Client: Which surface of the target does my nanobody cover? The target is the bacterial transcription elongation factor GreA, from Bacteroidota.

Target sequence: METPTYLTKEGFEKLKNKLNKLIHEERPQIAQMIAEAREKGDITENAEYDAAKDAQSKLENEISQLQLLLANVKIIEEDEIDKSQVRILTVVTIKNLSNNQIISYKLVPDKEADLKQKHLGINSPVAQALLGKKIDDIVEINVPAGIIKYKILKIE

Starting nanobody: QVQLVESGGGLVQAGGSLRLSCAASGRTDDIDYMGWFRQAPGKERESVAAIRLSDGNTHYADSVKGRFTISRDNSKNTVYLQMNSLKPEDTAVYYCAAALPEWFDGLNVFQYWGQGTQVTVSS

Predicted complex (target, then binder):
Amino acid sequence: METPTYLTKEGFEKLKNKLNKLIHEERPQIAQMIAEAREKGDITENAEYDAAKDAQSKLENEISQLQLLLANVKIIEEDEIDKSQVRILTVVTIKNLSNNQIISYKLVPDKEADLKQKHLGINSPVAQALLGKKIDDIVEINVPAGIIKYKILKIE
Amino acid sequence: QVQLVESGGGLVQAGGSLRLSCAASGRTDDIDYMGWFRQAPGKERESVAAIRLSDGNTHYADSVKGRFTISRDNSKNTVYLQMNSLKPEDTAVYYCAAALPEWFDGLNVFQYWGQGTQVTVSS
Repeated sequence: METPTYLTKEGFEKLKNKLNKLIHEERPQIAQMIAEAREKGDITENAEYDAAKDAQSKLENEISQLQLLLANVKIIEEDEIDKSQVRILTVVTIKNLSNNQIISYKLVPDKEADLKQKHLGINSPVAQALLGKKIDDIVEINVPAGIIKYKILKIE
Repeated sequence: QVQLVESGGGLVQAGGSLRLSCAASGRTDDIDYMGWFRQAPGKERESVAAIRLSDGNTHYADSVKGRFTISRDNSKNTVYLQMNSLKPEDTAVYYCAAALPEWFDGLNVFQYWGQGTQVTVSS
């Protein structure tokens, strides 16, 4: 895979810190658990050994996935973004024209997406419909019940 | 990725029937809804029908209620649109669409689209 993963500086540091914790804190803890279970040798301790080996396998997979992701990262700088249009790292306030409700989302790299925090991944269909739009533009979103229109009220 | 392939379009006389099919391939286990949209020349795209693959719950546009029926096969990777009592105003390119269980503003959003199949209803 040659395509880089785009992250904010904050997103990159968060993942680096997570990887560091996995390698320097959790990996030794699991290794200790395995060693202790192996020294006992009875049927009950075989179940402890099996559980610890499962945890080790999951941990090593997570470490490997993070190492691969972090090896090919490009950093996006927020302060370089033109906010006259909807772009990555902008906060977009939109009005649902069918019910007049107003919502705001921040467009972020896909790896930083979190809908509970109102962070919308840049390659999601809604983010793609919003990109490049300006205040007062109308975007249409296709849903099972039909087509919903949203008006862009603010870009910050 | 999900790929969608429509079939079953064609030319039919008013009052006739057609059945459209849409087969999904790729990561089909994650699809929540499949549906149909249509676009006539010089007009905006409009919704036609949708079905949730897990439980069969359906949505229909008012203009097609009672005439069109959306259904799914047992594999939950193919949907059908049975179009009866066709009218010239049903003439359009019909697009299949799929939505993953990703919610925006409390709504599923269609993000995968087929290339479309032409339906032409002559008077």

Consultant: It covers several strands, a short helix and neighbouring loops toward GreA's C-terminus. CDR3 lies across a largely hydrophobic patch, while CDR1, CDR2 and framework residues meet the stretch from GreA's Asn142 to Ile147. Every structure and binding outcome here comes from computation, not experiment.

Numbering runs sequentially along each chain, without an antibody scheme. Each design makes one swap in the nanobody and is compared with the reference, the best design so far.

Client: Phe104→Leu in CDR3: keep or toss, binding-wise?

Consultant: Toss; predicted binding worsens sharply. Phe104 nestles among GreA's Ile94, Ile103, Tyr105, Leu120, Val126 and Tyr150. With leucine, no reliable placement of the nanobody emerges. Hydrophobicity alone seems insufficient for a patch that may need a broad ring.

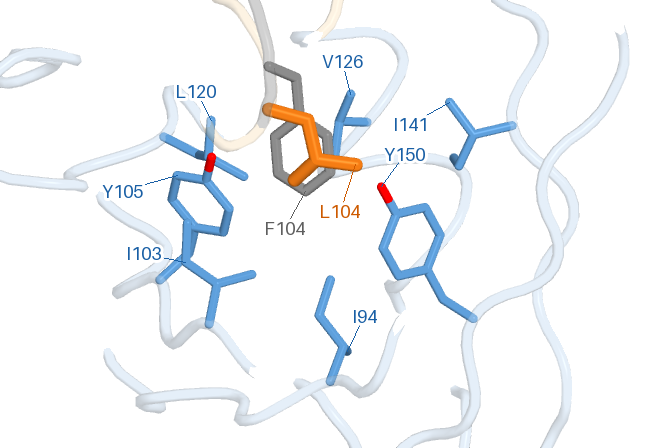
Phe104→Leu beside GreA's Ile103, Tyr105, Val126 and Tyr150, with the old side chain gray, the new one orange and target residues blue. Each close-up shows one of several predicted models, with close polar atoms joined by dashes; only those that persist from model to model count as bonds in the text.

Client: Will GreA be bound less tightly after Val109→Phe?

Consultant: Yes, far less tightly, by prediction. This CDR3 valine fits against the target's Pro125, Val126 and Ile141. The phenylalanine design has no trustworthy pose, perhaps because the ring outgrows that space.

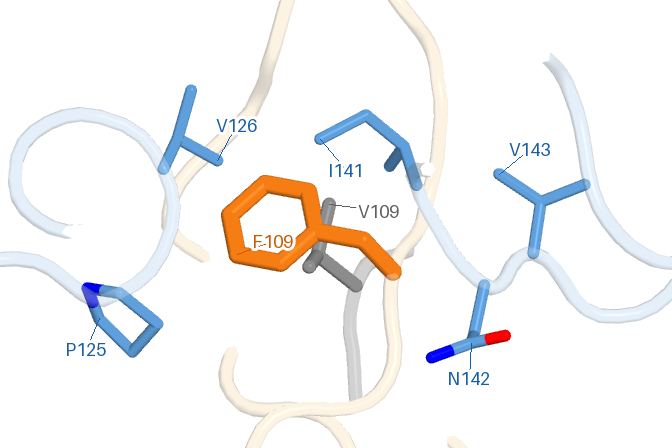
Val109→Phe with GreA's Pro125, Val126 and Ile141.

Client: Before I order Trp103→Leu, does it hurt binding?

Consultant: No, it is predicted to help, and this design becomes the reference. Both side chains at this CDR3 position only graze GreA's Leu115, so the contacts don't explain the gain.

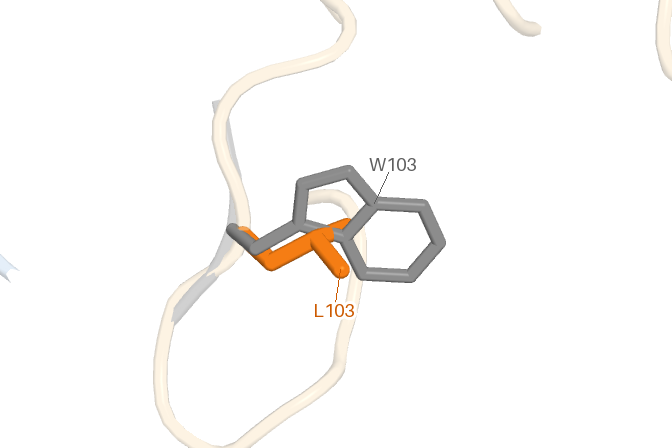
Trp103→Leu, with no target residue near enough to draw.

Client: Verdict on Leu103→Lys?

Consultant: Strongly detrimental in the prediction. Lysine brushes the target's Leu115 just as leucine does, and the nanobody's Phe37 loses touch with GreA's Ile147. A positive charge might unsettle CDR3, but the contacts offer little explanation.

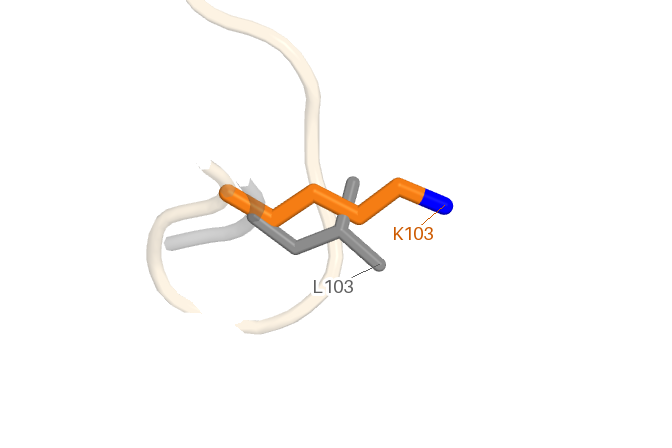
Leu103→Lys, with no target residue within drawing range.

Client: Should Phe110→Leu go into the affinity-maturation round?

Consultant: No; it seems to undermine modelled binding badly. Phe110, in CDR3, lies along GreA's Asn142, Val143 and Pro144 and makes a backbone-to-backbone hydrogen bond with Asn142. Leucine leaves the pose uncertain. It has the same backbone groups, so the ring may be what holds them in position.

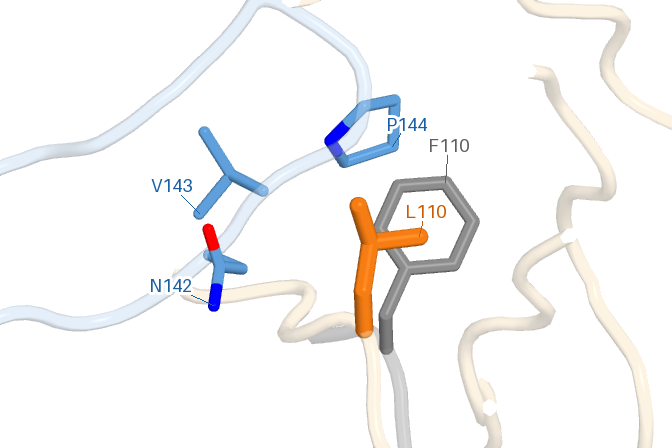
Phe110→Leu alongside GreA's Asn142, Val143 and Pro144.

Client: Tyr33→Gly in CDR1: keep or toss?

Consultant: Toss; computed binding falls steeply. Tyrosine rests on the target's Pro144, a favourable aromatic-proline pairing, whereas glycine hardly reaches it. The nanobody's Phe37, Ser47 and His59 also lose GreA's Ile147, Gly146 and Pro144 respectively, suggesting that the tyrosine steadies this whole flank.

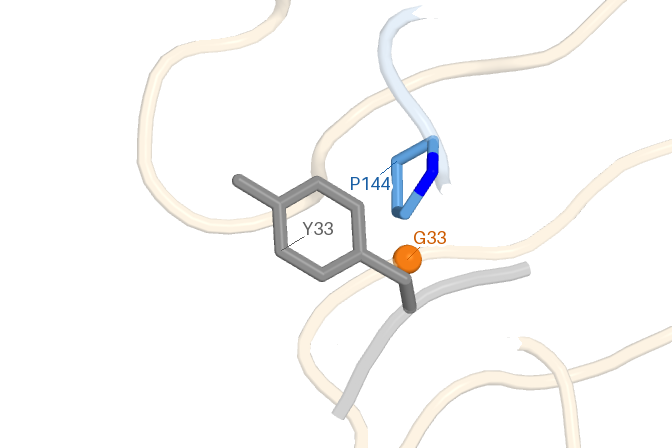
Tyr33→Gly next to GreA's Pro144.

Client: Does Phe110→Gly loosen the hold on the target?

Consultant: Yes, the expected hold is much looser, and no dependable pose appears. Glycine removes the ring that covers GreA's Asn142 to Pro144, and its flexibility probably makes the backbone hydrogen bond harder to maintain.

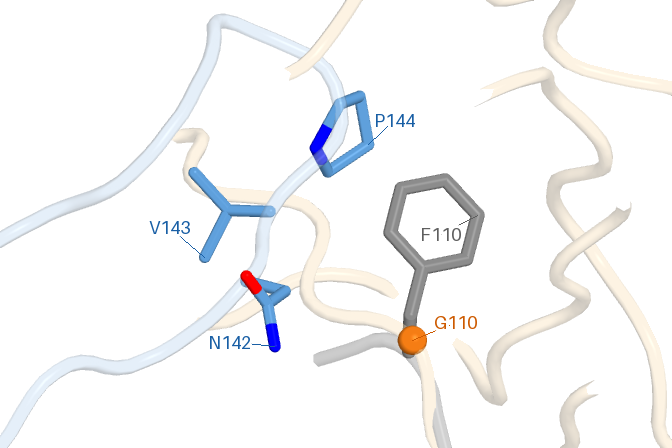
Phe110→Gly laid onto the earlier design's pose, with GreA's Asn142, Val143 and Pro144.

Client: Before Asp105→Thr goes on the order sheet, does it harm binding?

Consultant: Yes, predicted binding suffers greatly. This CDR3 aspartate hydrogen-bonds to GreA's Asn96 and Tyr150, touches its Ile103, and has a backbone hydrogen bond to its Tyr105. Threonine instead settles against the target's Tyr105, Leu120 and Val126, where the nanobody's Phe104 normally sits. That ring shifts to GreA's Ala113, Asp114 and Leu115. I infer that the aspartate's bonds keep the loop in register.

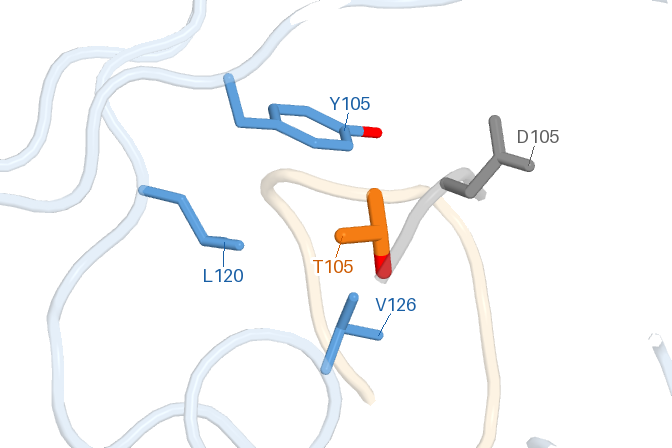
Asp105→Thr, with the old binder laid onto the new pose, beside GreA's Tyr105, Leu120 and Val126.

Client: What's the verdict on Phe104→Met?

Consultant: Heavily detrimental, as modelled, with no convincing placement. Methionine is hydrophobic and adaptable, but presumably cannot replace a rigid, flat face among GreA's Tyr105, Tyr150 and their aliphatic neighbours.

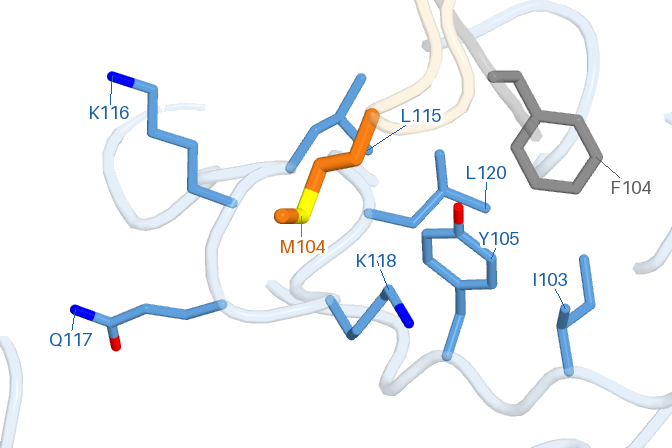
Phe104→Met laid onto the earlier design's pose, near GreA's Ile103, Tyr105, Leu115 and Leu120.

Client: Does Phe104→Glu belong in affinity maturation?

Consultant: No; it looks very damaging to predicted binding. Glutamate leaves the hydrophobic patch and merely skims GreA's Leu115 and Lys116. The nanobody's Asp105 loses the target's Asn96 and Ile103, and its Phe37 loses Ile147. Burying a carboxylate in that patch is probably too costly.

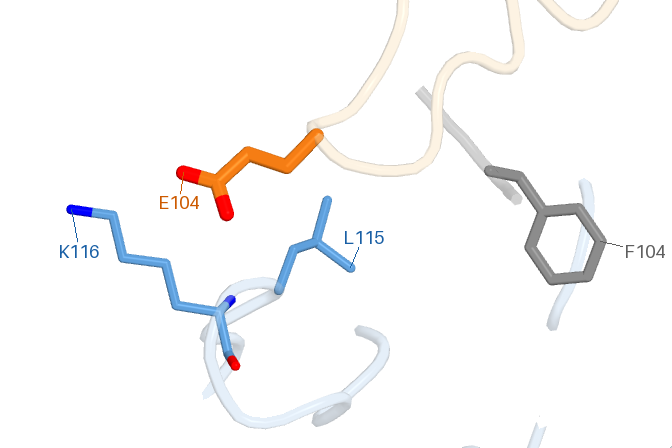
Phe104→Glu, with the old binder laid onto the new pose, near GreA's Leu115 and Lys116.

Client: Keep or toss Phe110→Trp?

Consultant: Toss; expected binding is far worse. Tryptophan still covers GreA's Asn142 to Pro144, but the backbone hydrogen bond disappears. The framework's Phe37 and Ser47 also part from the target's Ile147 and Gly146. Even separating the nanobody's Glu44 from the like-charged Glu140 of GreA fails to compensate. The larger ring may prop the chains apart.

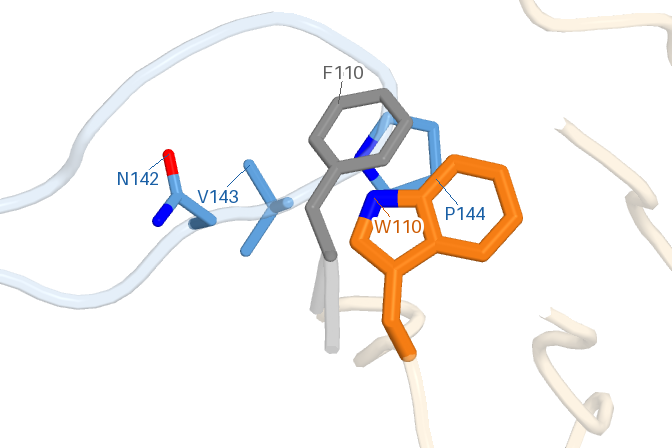
Phe110→Trp with GreA's Asn142, Val143 and Pro144.

Client: Will the target be held less tightly after Ala50→Asp in CDR2?

Consultant: Yes, less tightly in the model. Aspartate keeps alanine's contact with GreA's Pro144 and adds a hydrogen bond to the backbone of its Ala145, but the nanobody's His59 loses Pro144. One new bond may not repay crowding a neighbour and stripping water from a charge.

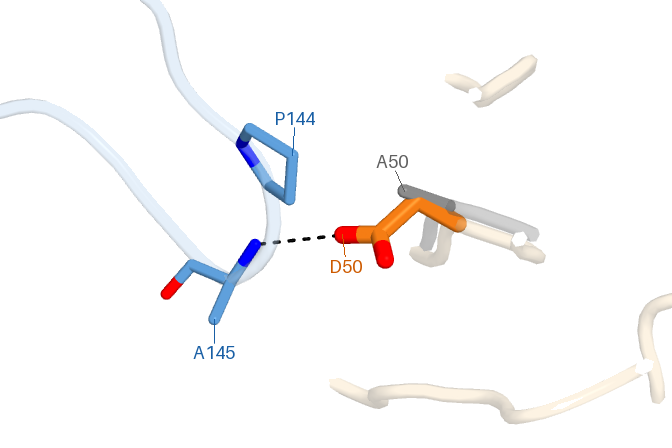
Ala50→Asp beside GreA's Pro144 and Ala145.

Client: If I order Glu102→Trp, does binding take a hit?

Consultant: Yes, computed binding suffers. This CDR3 glutamate scarcely meets GreA's Leu115, while tryptophan leans on its Ser124 and Pro125. However, the nanobody's Phe104 and Asp105 both lose the target's Ile103. The extra packing appears to pull the loop from a better seat.

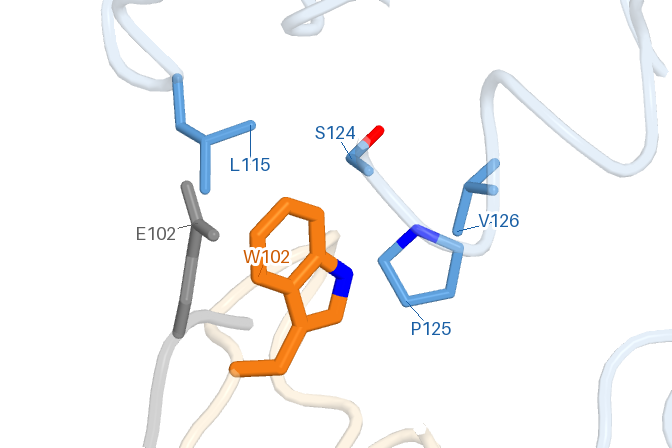
Glu102→Trp with GreA's Leu115, Ser124 and Pro125.

Client: Your verdict on Leu107→Tyr?

Consultant: Beneficial, by prediction; this design is the new reference and retains Leu103. The CDR3 leucine contacts only GreA's Val143. Tyrosine keeps that contact, reaches the target's Ile148 and hydrogen-bonds to its Asn96, although the nanobody's Phe37 loses Ile147. A ring tipped with a hydroxyl plausibly suits this border between hydrophobic and polar surface.

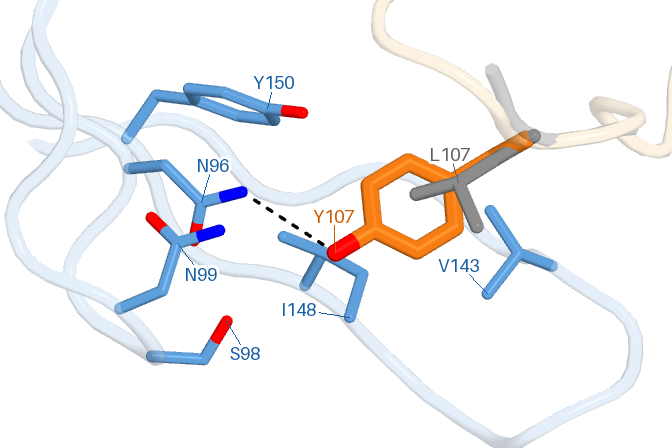
Leu107→Tyr among GreA's Asn96, Val143, Ile148 and Tyr150.

Client: Should Val109→Arg enter the maturation round?

Consultant: No; it seems to weaken modelled binding severely. Arginine still meets GreA's Pro125, Val126 and Ile141, but the nanobody's Phe104 loses the target's Leu120, and its Gln111 loses Pro125. A long, charged side chain likely fits poorly in this small hydrophobic site.

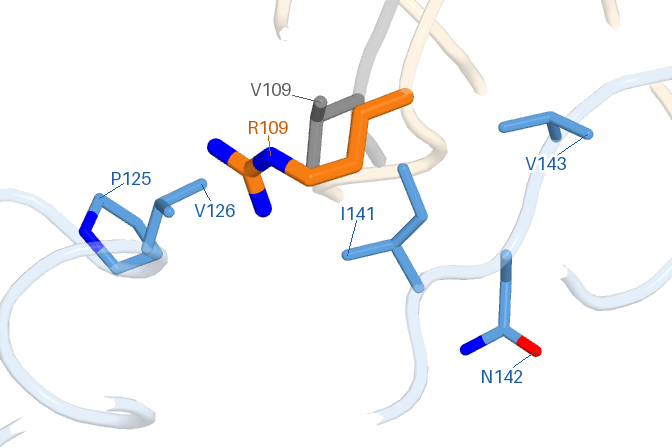
Val109→Arg with GreA's Pro125, Val126 and Ile141.

Client: Leu103→Ile: keep or toss?

Consultant: Either; predicted binding is about the same, so the reference keeps leucine. Both isomers only brush GreA's Leu115, and their similar size and chemistry may make them interchangeable. The nanobody's Phe37 regains the target's Ile147 to no evident benefit.

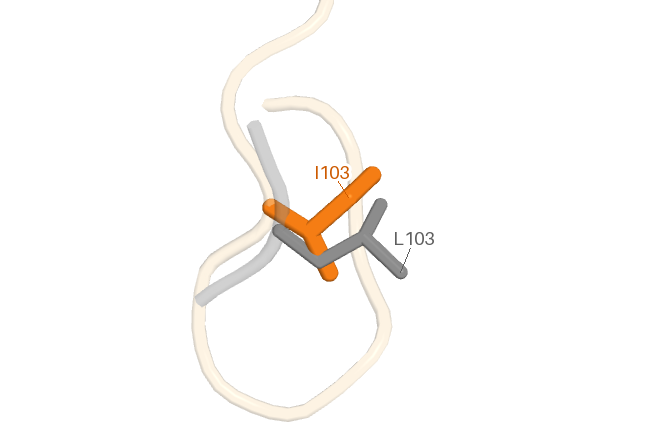
Leu103→Ile, with no target residue close enough to appear.

Client: Is GreA bound less tightly with Val109→Ala?

Consultant: Yes, much less tightly, going by the prediction. Valine's packing on the target's Pro125, Val126 and Ile141 gives way to faint contact with Val126 and Ile141 through Val143. Alanine apparently underfills a site that phenylalanine and arginine may overfill.

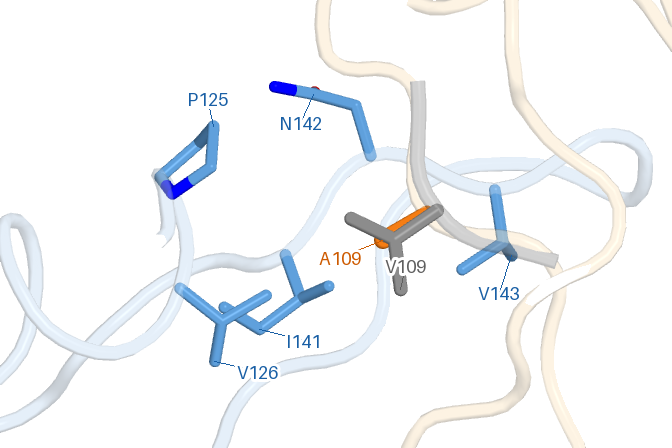
Val109→Ala with GreA's Pro125, Val126, Ile141 and Val143.

Client: Before I list Phe104→Trp for ordering, does it hurt binding?

Consultant: Yes, expected binding declines, though less drastically than with the other swaps here. Tryptophan stays in the patch, trading GreA's Leu120 for Ile94 and Ile141 and hydrogen-bonding to its Tyr105. The nanobody's Phe37 regains the target's Ile147, but its Asp105 loses the bond to Asn96 and the packing on Tyr150. An aromatic seems to suit this site, but the bigger one may disturb its neighbour.

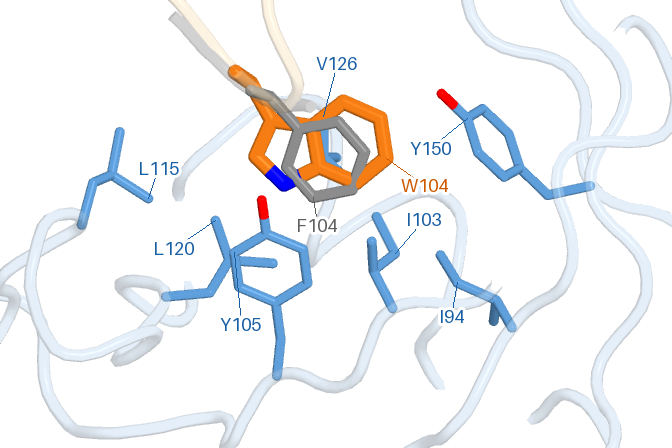
Phe104→Trp among GreA's Ile94, Ile103, Tyr105, Leu120, Val126 and Tyr150.

Client: Which design comes out best overall?

Consultant: The one carrying Trp103→Leu and Leu107→Tyr. It is predicted to bind far better than the start, with a confidently modelled interface.

Final nanobody: QVQLVESGGGLVQAGGSLRLSCAASGRTDDIDYMGWFRQAPGKERESVAAIRLSDGNTHYADSVKGRFTISRDNSKNTVYLQMNSLKPEDTAVYYCAAALPELFDGYNVFQYWGQGTQVTVSS

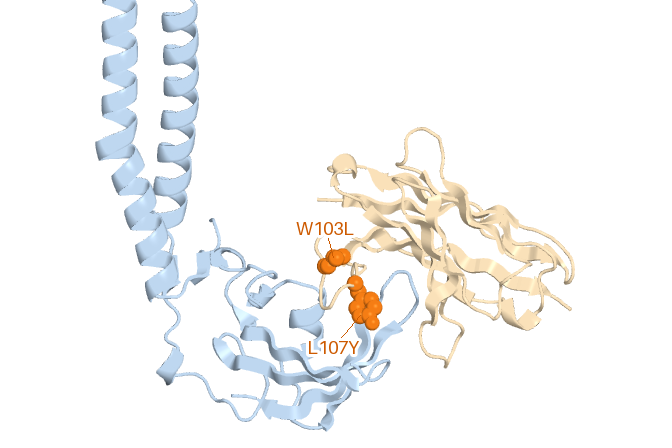
The whole final complex, with GreA pale blue, the nanobody pale orange and the side chains changed by Trp103→Leu and Leu107→Tyr as orange spheres.

Client: So what does this target want from a binder?

Consultant: The predictions favor a closely fitted CDR3. The nanobody's Phe104 supplies a flat ring for the patch around GreA's Tyr105 and Tyr150. Its Val109 provides a compact hydrophobic plug by the target's Pro125, Val126 and Ile141. Its Phe110 covers GreA's Asn142 to Pro144 while allowing the backbone hydrogen bond.

Around that core, they favor the nanobody's Asp105 bonding to GreA's Asn96 and Tyr150, its Tyr107 combining packing with another bond to Asn96, and its Tyr33 on the target's Pro144. At the nanobody's position 103, leucine or isoleucine fares best, for reasons the contacts leave open.

They disfavor resizing the side chains at the binder's 104, 109 and 110, removing the ring at 33, adding bulk at 102, and the charges tried at 50, 103, 104 and 109. New contacts that come at the expense of a neighbour's established packing or hydrogen bonds tend to leave predicted binding worse.